# Reading substitutions in a minibinder for SoxX

The target is SoxX, a c-type cytochrome involved in sulfur oxidation, from Gammaproteobacteria. The binding site consists mostly of loops, with a few helical residues, and an 81-residue minibinder faces it with helices 1 and 3.

Target sequence: MKTIISLIFLLPLSCSAPMQTPTSAIKQAENPGKQITFSRDKGNCLACHEIEDGESPGNIGPALKNLPSRFNNKKQLRDQIWDATRFNPETSMPPFGKNKIISEIEIDQVVDYLWGIK

Starting binder: DDRERREELRRHIRRFLRKFLDFLRANGIPEPPIFAEFPGVELPPPRDLPPSPDPERELRSFRDMAEWYLLIWRRLEAEEQ

Predicted structure:
Amino acid sequence: MKTIISLIFLLPLSCSAPMQTPTSAIKQAENPGKQITFSRDKGNCLACHEIEDGESPGNIGPALKNLPSRFNNKKQLRDQIWDATRFNPETSMPPFGKNKIISEIEIDQVVDYLWGIK
Amino acid sequence: DDRERREELRRHIRRFLRKFLDFLRANGIPEPPIFAEFPGVELPPPRDLPPSPDPERELRSFRDMAEWYLLIWRRLEAEEQ
């Protein structure tokens, strides 16, 4: 008894998964909170804080990254920016809200920006 | 109200200037001219602190903040007039 094994080489040619090169990260849309954070006449946060995308950061304050791990919620971060002296009377961080250095809306925009950075 | 707010901010700026003075002494850096731009500011003698491990970067922080606080100080003076 002879068993003939017929090998049919049918290769499926329909590997048509589109090769998606990673799209360039969407160019960073102009963010009003980012603008205020880096503005030397408004937030000037880079003077003391290392921040993602910030050039030549200062080091008097801690790096601003992963802020949801340091604050329970945005309101707690907002309260810190509004008047850091409530939490540390000896801080060099300006009381941005209490002393009207930037507006309440501008503080909200900064908080939204900082909360989203890694 | 507004007078109390301005006095609190002046006290905050003086605390910052004291820390800047402490840093300068700890690192053997001469006092920059910007201190004279804050009229009527008298600071206690600087404390003995250990030298900074990165004094050039820390100096940039302090200078930038001092220039920024000088603008705020001048706004406070303008509000009093």
């Amino acid at each position: 008894m002879k068993t003939i094994i017929s090998l049919i080489f049918l290769l499926p040619l329909s590997c048509s998964a589109p090769m998606q090169t990673p799209t360039s990260a969407i160019k960073q849309a102009e963010n009003p909170g980012k603008q205020i954070t880096f503005s030397r006449d408004k937030g000037n946060c880079l003077a003391c804080h290392e921040i993602e995308d910030g050039e030549s950061p200062g080091n008097i304050g801690p790096a601003l990254k992963n802020l949801p791990s340091r604050f329970n919620n945005k309101k707690q971060l907002r309260d810190q920016i509004w008047d850091a002296t409530r939490f540390n009377p000896e801080t060099s961080m300006p009381p941005f809200g209490k002393n009207k250095i930037i507006s309440e809306i501008e503080i909200d925009q900064v908080v939204d920006y900082l909360w989203g950075i890694k | 109200d507004d007078r109390e707010r301005r006095e609190e901010l002046r006290r905050h700026i003086r605390r910052f200037l004291r820390k800047f003075l402490d840093f300068l002494r700890a690192n053997g850096i001469p006092e920059p001219p910007i201190f004279a731009e804050f009229p009527g500011v008298e600071l206690p003698p600087p404390r003995d602190l250990p030298p900074s491990p990165d004094p050039e970067r820390e100096l940039r922080s302090f200078r930038d903040m001092a220039e920024w606080y000088l603008l705020i100080w001048r706004r406070l003076e303008a509000e009093e007039q």

All structures and binding outcomes here are computational estimates, and none has been measured. Each trial makes substitutions in the binder and is compared with the parent, the best design up to that point.

## Trial 1

Q: Are L9V and F62Y worth making?

A: Not for binding; little change is expected, and the parent stays. On helix 1, Val9 rests against target Asn99 as leucine did. On helix 3, Tyr62 takes over phenylalanine's contact with target Ile60. Both substitutions are conservative, though binder His12 loses its hydrogen bonds to the target backbone.

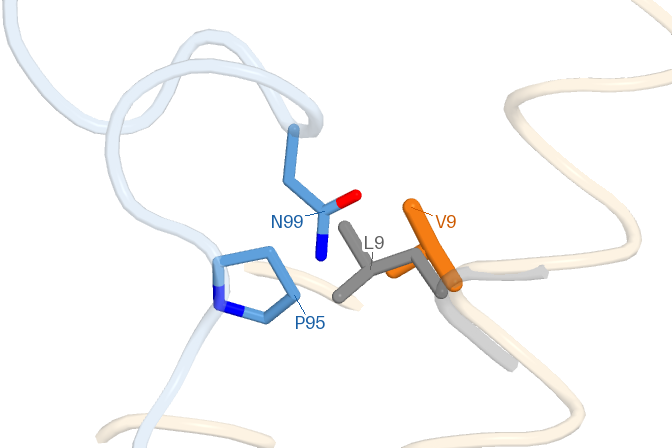
L9V near target Pro95 and Asn99, with the old side chain gray, the new one orange and target residues blue. In every panel, a dashed line is a polar contact in that particular model; a bond that most other predictions lack is treated as absent in the text.

## Trial 2

Q: Do K19T and S61F weaken binding?

A: Yes, a large loss is predicted, and the binder cannot be placed reliably. In the parent, Lys19 hydrogen-bonds to target Glu90 and Ser92, while Ser61 bonds to the backbone of target Ala47 and Asn59. Phenylalanine may be too bulky for that spot, though the two effects are not separated.

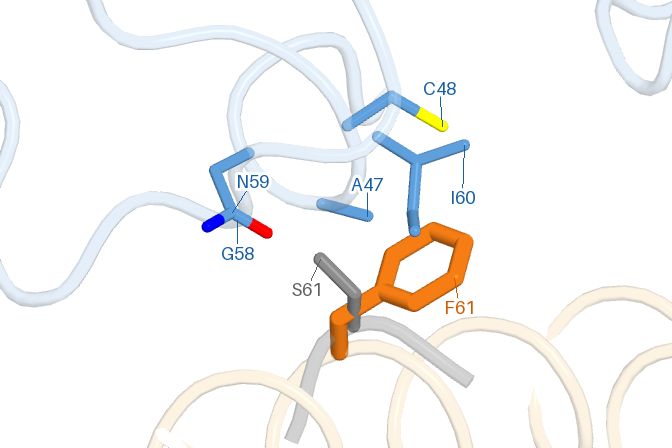
S61F among target Ala47, Asn59 and Ile60.

## Trial 3

Q: Could L9N and H12Q give the binder a tighter hold?

A: No, the modelled hold stays similar, so neither is kept. Asn9 adds a hydrogen bond to target Asn99. Gln12, like histidine, bonds to the backbone of target Ser92 and Met93 and lies against Pro94 and Pro95, suggesting that an amide can do the same job.

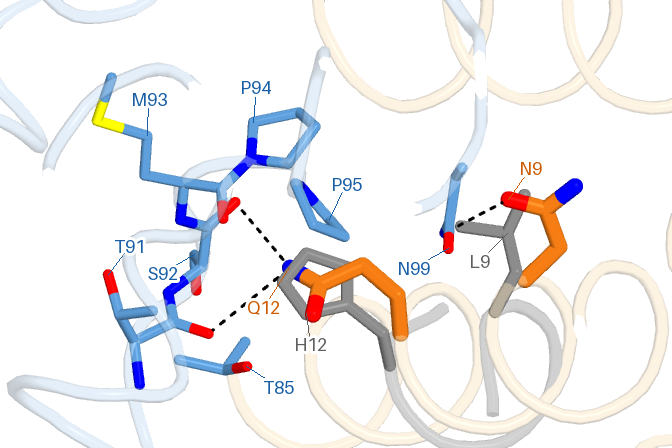
H12Q and L9N beside target Ser92, Met93, Pro95 and Asn99.

## Trial 4

Q: Does the variant with L9S and Y69V gain or lose affinity?

A: It loses predicted affinity, and its position on the target is uncertain. The parent's Leu9 touches target Asn99, and its Tyr69 lies on target Pro94 while bonding to the Ser92 backbone. Valine lacks both the reach and the hydroxyl, which may contribute.

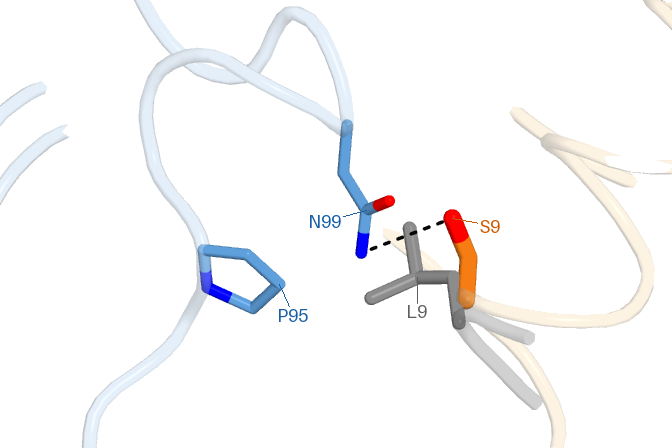
L9S near target Pro95 and Asn99.

## Trial 5

Q: Consider F16A with F62Y. Worth it?

A: Probably, yes. A gain in binding is predicted, and this becomes the parent. Ala16 on helix 1 settles against target Ser92, which phenylalanine only grazed. Tyr62 stays on target Ile60, now joined by binder Glu58. The helices may seat differently, but neither substitution can claim the gain alone.

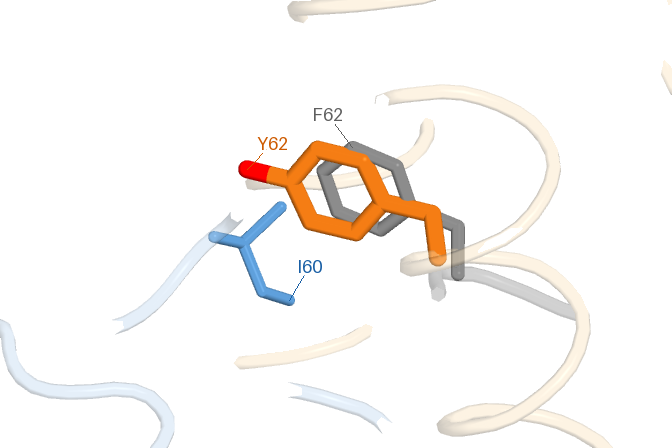
F62Y beside target Ile60.

## Trial 6

Q: Is binding weakened by E8Y, H12I and E58W?

A: Yes, the predicted drop is large. Tyr8 gives up a salt bridge to target Lys98 and bonds to Thr85, while Trp58 covers target Asn59 as well as Ile60. Ile12 cannot make histidine's hydrogen bonds to target Ser92 and Met93, plausibly leaving polar backbone beside a nonpolar side chain.

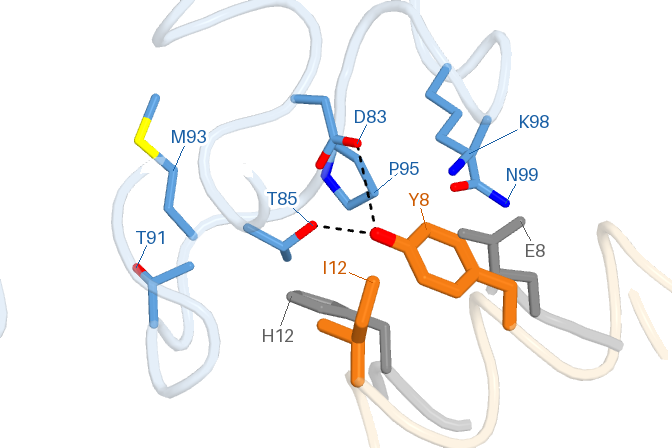
H12I and E8Y near target Thr85, Met93, Pro95 and Lys98.

## Trial 7

Q: Could S61I and Y62V tighten the hold on SoxX?

A: No, a much looser hold is predicted, with no dependable bound arrangement. Isoleucine removes the small hydroxyl side chain that meets the backbone of target Ala47, Asn59 and Ile60. Valine removes the ring resting on Ile60. Either loss could matter.

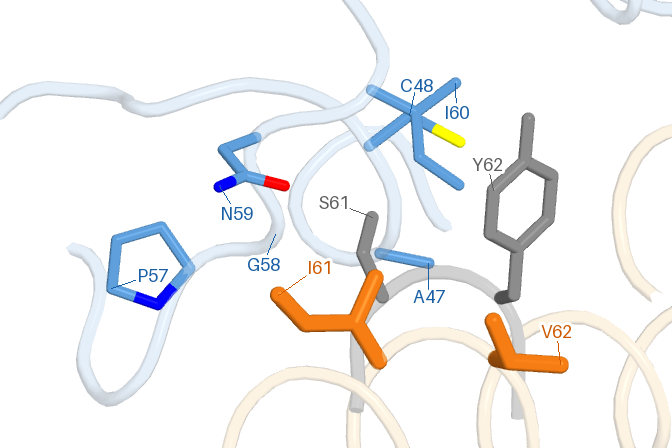
S61I and Y62V near target Ala47, Asn59 and Ile60.

## Trial 8

Q: Does affinity rise or fall with R18Y, R57S and I72W?

A: Computed affinity falls. On helix 3, Ser57 bonds to target Asn59 but loses arginine's bond to the backbone of target Pro57. Trp72 makes fuller contact with target Ile101, and position 18 has no lasting contact either way. Binder Arg15 also loses its bond to target Pro89, so lost hydrogen bonds may outweigh added packing.

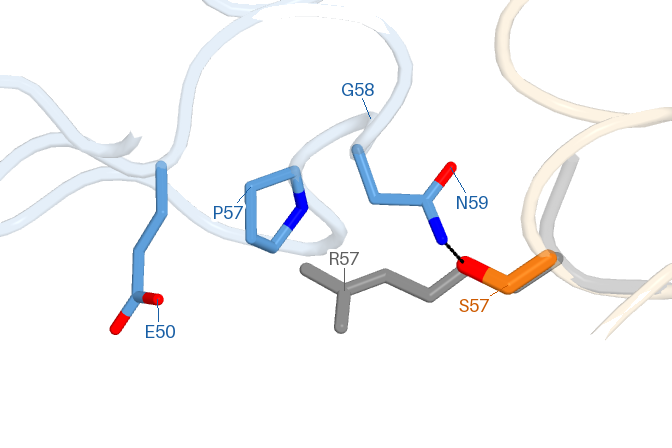
R57S near target Glu50, Pro57 and Asn59.

## Trial 9

Q: Would R5Y, A16Q and R75M be worthwhile?

A: Probably not; binding is predicted to fall sharply. The parent's Arg5 bonds to the backbone of target Asn99, its Ala16 sits against target Ser92, and its Arg75 only brushes target Ile101. Without a trustworthy model of the new complex, the cause remains open.

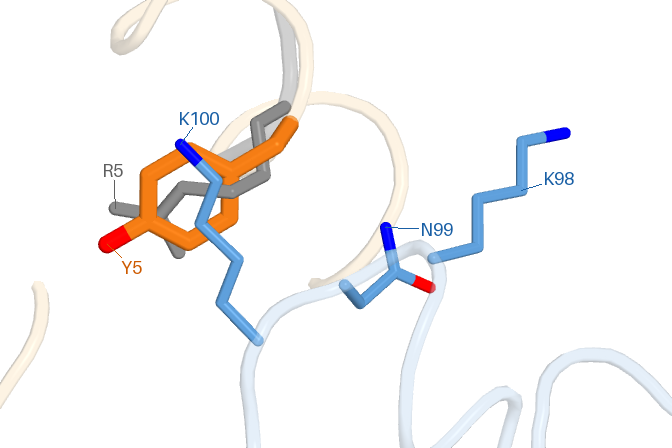
R5Y near target Lys98, Asn99 and Lys100.

## Trial 10

Q: Do K19Q and Y62R weaken binding?

A: Yes, in the prediction they do. Gln19 keeps the bond to the backbone of target Glu90 and adds one to Ser92. Arg62 still touches target Ile60, but a charged side chain may suit that nonpolar partner less than a ring does. Binder His12 also loses its bond to target Met93.

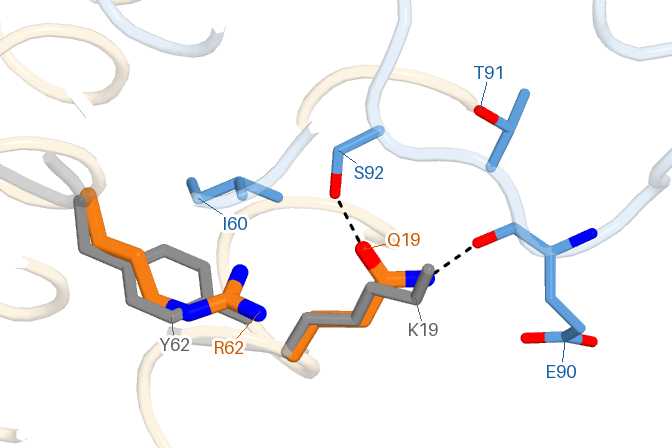
K19Q and Y62R with target Ile60, Glu90 and Ser92.

## Trial 11

Q: Might L9N and W68N give a firmer grip?

A: No, the modelled grip loosens. Asn9 again bonds to target Asn99. Asn68 on helix 3 keeps tryptophan's bond to the backbone of target Arg40 but no longer reaches Pro94, Phe96 or Ile101. Since L9N is tolerated in trial 3, losing the aromatic ring is the likelier cause.

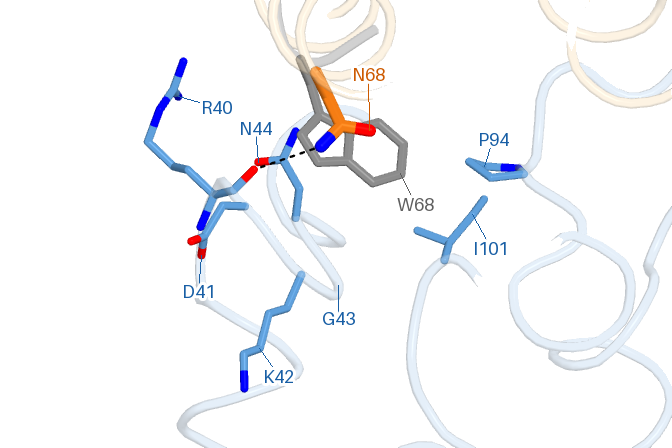
W68N among target Arg40, Asn44, Pro94 and Ile101.

## Trial 12

Q: Does the variant with A16F and L71R gain or lose affinity?

A: It gains predicted affinity and becomes the parent. Leu71 on helix 3 hardly reached target Arg40, whereas Arg71 bonds to its backbone and forms a salt bridge with target Asp41. These contacts plausibly outweigh having two positive charges close together. Phe16 restores the starting residue and its glancing contact with target Ser92.

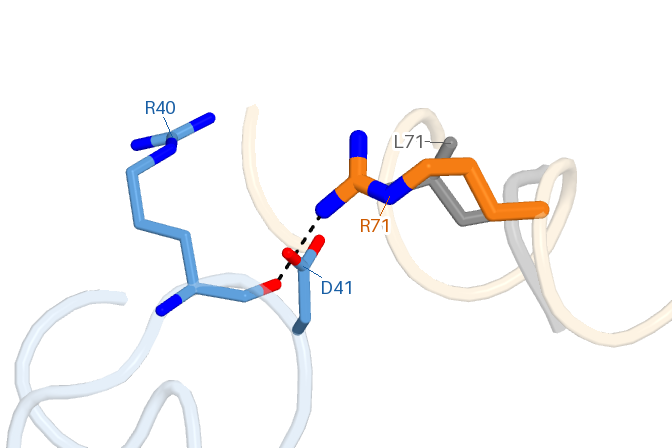
L71R beside target Arg40 and Asp41.

## Trial 13

Q: Is it worth introducing E58T and S61T?

A: Probably not; weaker binding is expected. Thr58 bonds to target Asn59 but loses glutamate's contact with Ile60. Thr61 keeps serine's hydrogen bonds and also meets target Cys48 and Gly58, so its extra methyl may crowd the site. Binder Arg57 loses its salt bridge to target Glu50 as well.

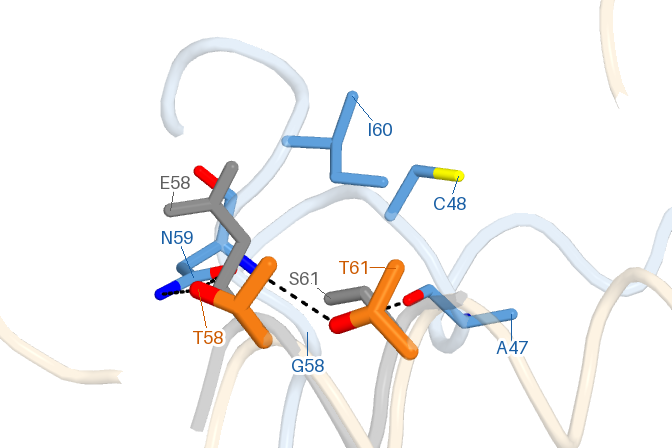
S61T and E58T near target Cys48, Gly58, Asn59 and Ile60.

## Trial 14

Q: Do L9Q, H12M and K19Y make binding weaker?

A: Yes, as computed. Gln9 keeps contact with target Asn99 but not Ile101, and Tyr19 gains contact with target Glu90 while losing Ser92. Met12 touches target Thr85 and Pro95 without histidine's bonds to the Ser92 and Met93 backbone. As in trial 6, a nonpolar residue here may be part of the cost.

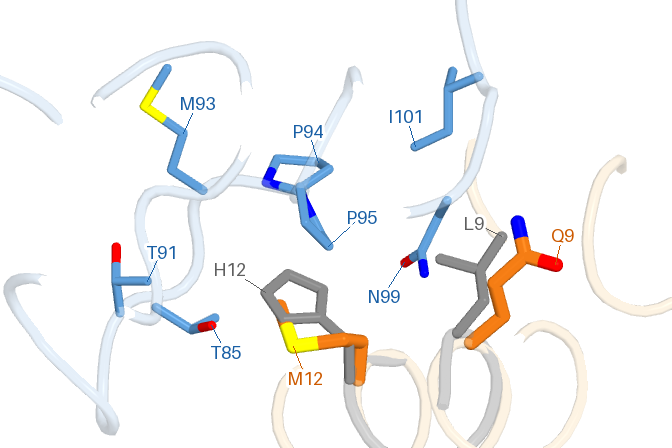
H12M and L9Q near target Met93, Pro95, Asn99 and Ile101.

## Trial 15

Q: Could R57I and D64E give a tighter hold?

A: No, a looser one is predicted. Ile57 lies against target Gly58 and Asn59 but cannot replace arginine's salt bridge to target Glu50 or its bond to target Pro57. Glu64 keeps aspartate's salt bridge to target Arg40 but loses the bond to Asn44, so length may matter alongside charge.

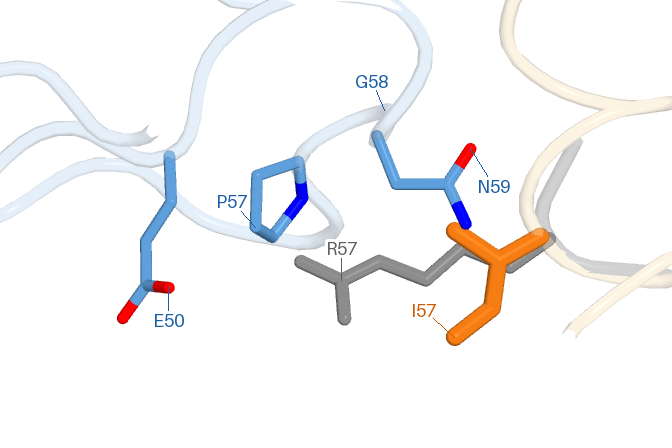
R57I near target Glu50, Pro57, Gly58 and Asn59.

## Trial 16

Q: Is affinity gained or lost with R15M and I72F?

A: A loss is predicted. Met15 on helix 1 touches target Pro89 as well as Glu90, but removes a positive charge beside that glutamate. Phe72 leans more fully on target Ile101 while binder Leu9 loses contact with it, so the ring may just displace existing packing.

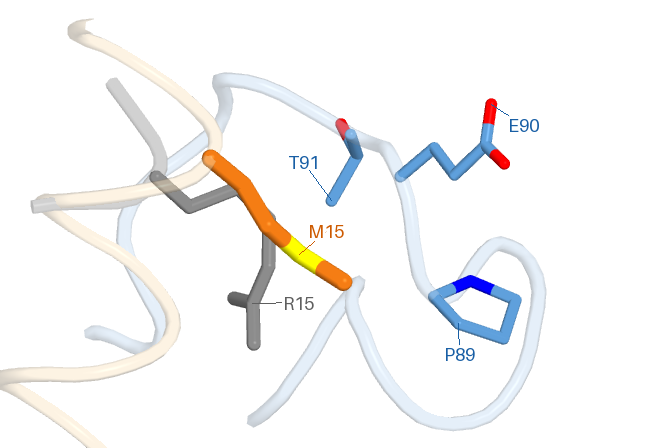
R15M beside target Pro89, Glu90 and Thr91.

## Trial 17

Q: What about K19T, D54N and W68Y: are they worth making?

A: Probably, yes. A large gain in binding is predicted, and all three carry forward. Tyr68 keeps tryptophan's bond to the backbone of target Lys42 and nestles against Arg40, Lys42 and Asn44, leaving Pro94, Phe96 and Ile101. Thr19 loses lysine's bonds to target Glu90 and Ser92, and Asn54, in a binder loop, loses a faint contact with target Asn59. The smaller ring may fit the target loop better, but the contacts do not readily explain so large a gain.

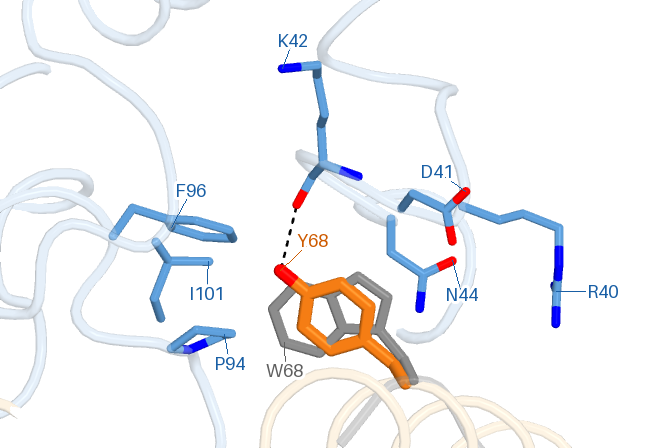
W68Y among target Arg40, Lys42, Asn44 and Pro94.

## Trial 18

Q: Do D64F and E67Y weaken binding?

A: Yes, they are expected to. The parent's Asp64 and Glu67 both form salt bridges from helix 3 to target Arg40. Phe64 merely rests on target Arg40 and Ala47, losing the bond to Asn44, and Tyr67 finds no steady partner. Rings appear to be poor replacements for this charge pairing.

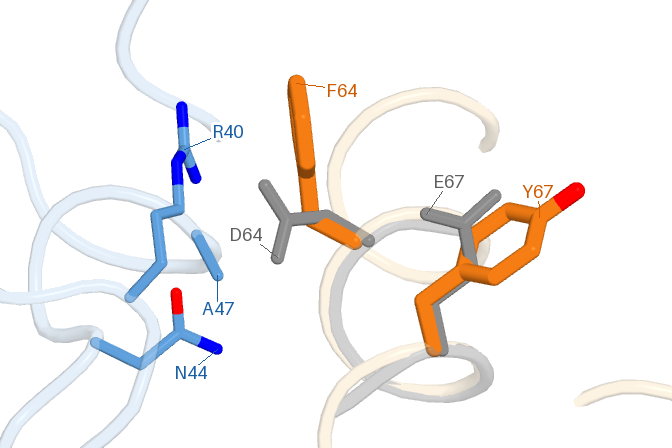
D64F and E67Y near target Arg40, Asn44 and Ala47.

## Trial 19

Q: Could H12L and R47N strengthen the binder's hold?

A: No, the computed hold is far looser. Binder position 47 lies in a loop and has no persistent target contact before or after, which points to Leu12. It still touches target Pro95 but loses histidine's contact with Pro94 and its bond to the Met93 backbone.

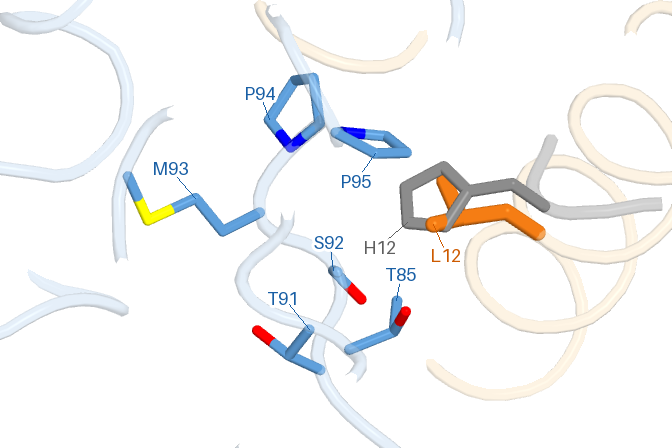
H12L near target Met93, Pro94 and Pro95.

## What SoxX wants from a binder

The best design comes from trial 17, with predicted binding far better than the start. It carries K19T, D54N, F62Y, W68Y and L71R.

Final binder: DDRERREELRRHIRRFLRTFLDFLRANGIPEPPIFAEFPGVELPPPRDLPPSPNPERELRSYRDMAEYYLRIWRRLEAEEQ

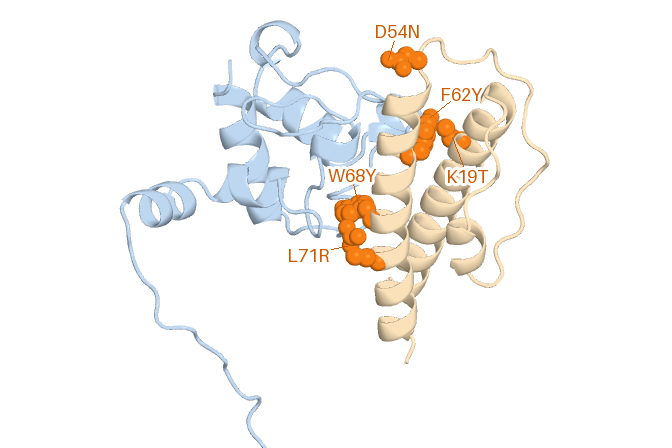
The final complex, with the target pale blue, the binder pale orange and side chains that differ from the start as orange spheres.

Because substitutions come in groups, preferences at single positions are inferences. On binder helix 1, the predictions favor a hydrogen-bonding residue at position 12, histidine or glutamine, facing the target backbone around Met93. Every variant with isoleucine, methionine or leucine there fares worse. Position 9 looks more forgiving, and the hydrogen bonds of Lys19 appear dispensable.

On helix 3, they favor Arg57 reaching the backbone of target Pro57, a small Ser61 bonding to target Ala47 and Asn59, and an aromatic ring at position 62 on target Ile60. Binder Met65 and Tyr69 cover target Pro94. Around target Arg40 and Asp41, they favor acidic Asp64 and Glu67, aromatic Tyr68 and basic Arg71 on the binder.

The predictions discourage enlarging binder Ser61 or Ile72, shrinking the rings at 68 and 69 to short side chains, and trading the charged contacts at 57, 64 and 67 for nonpolar bulk.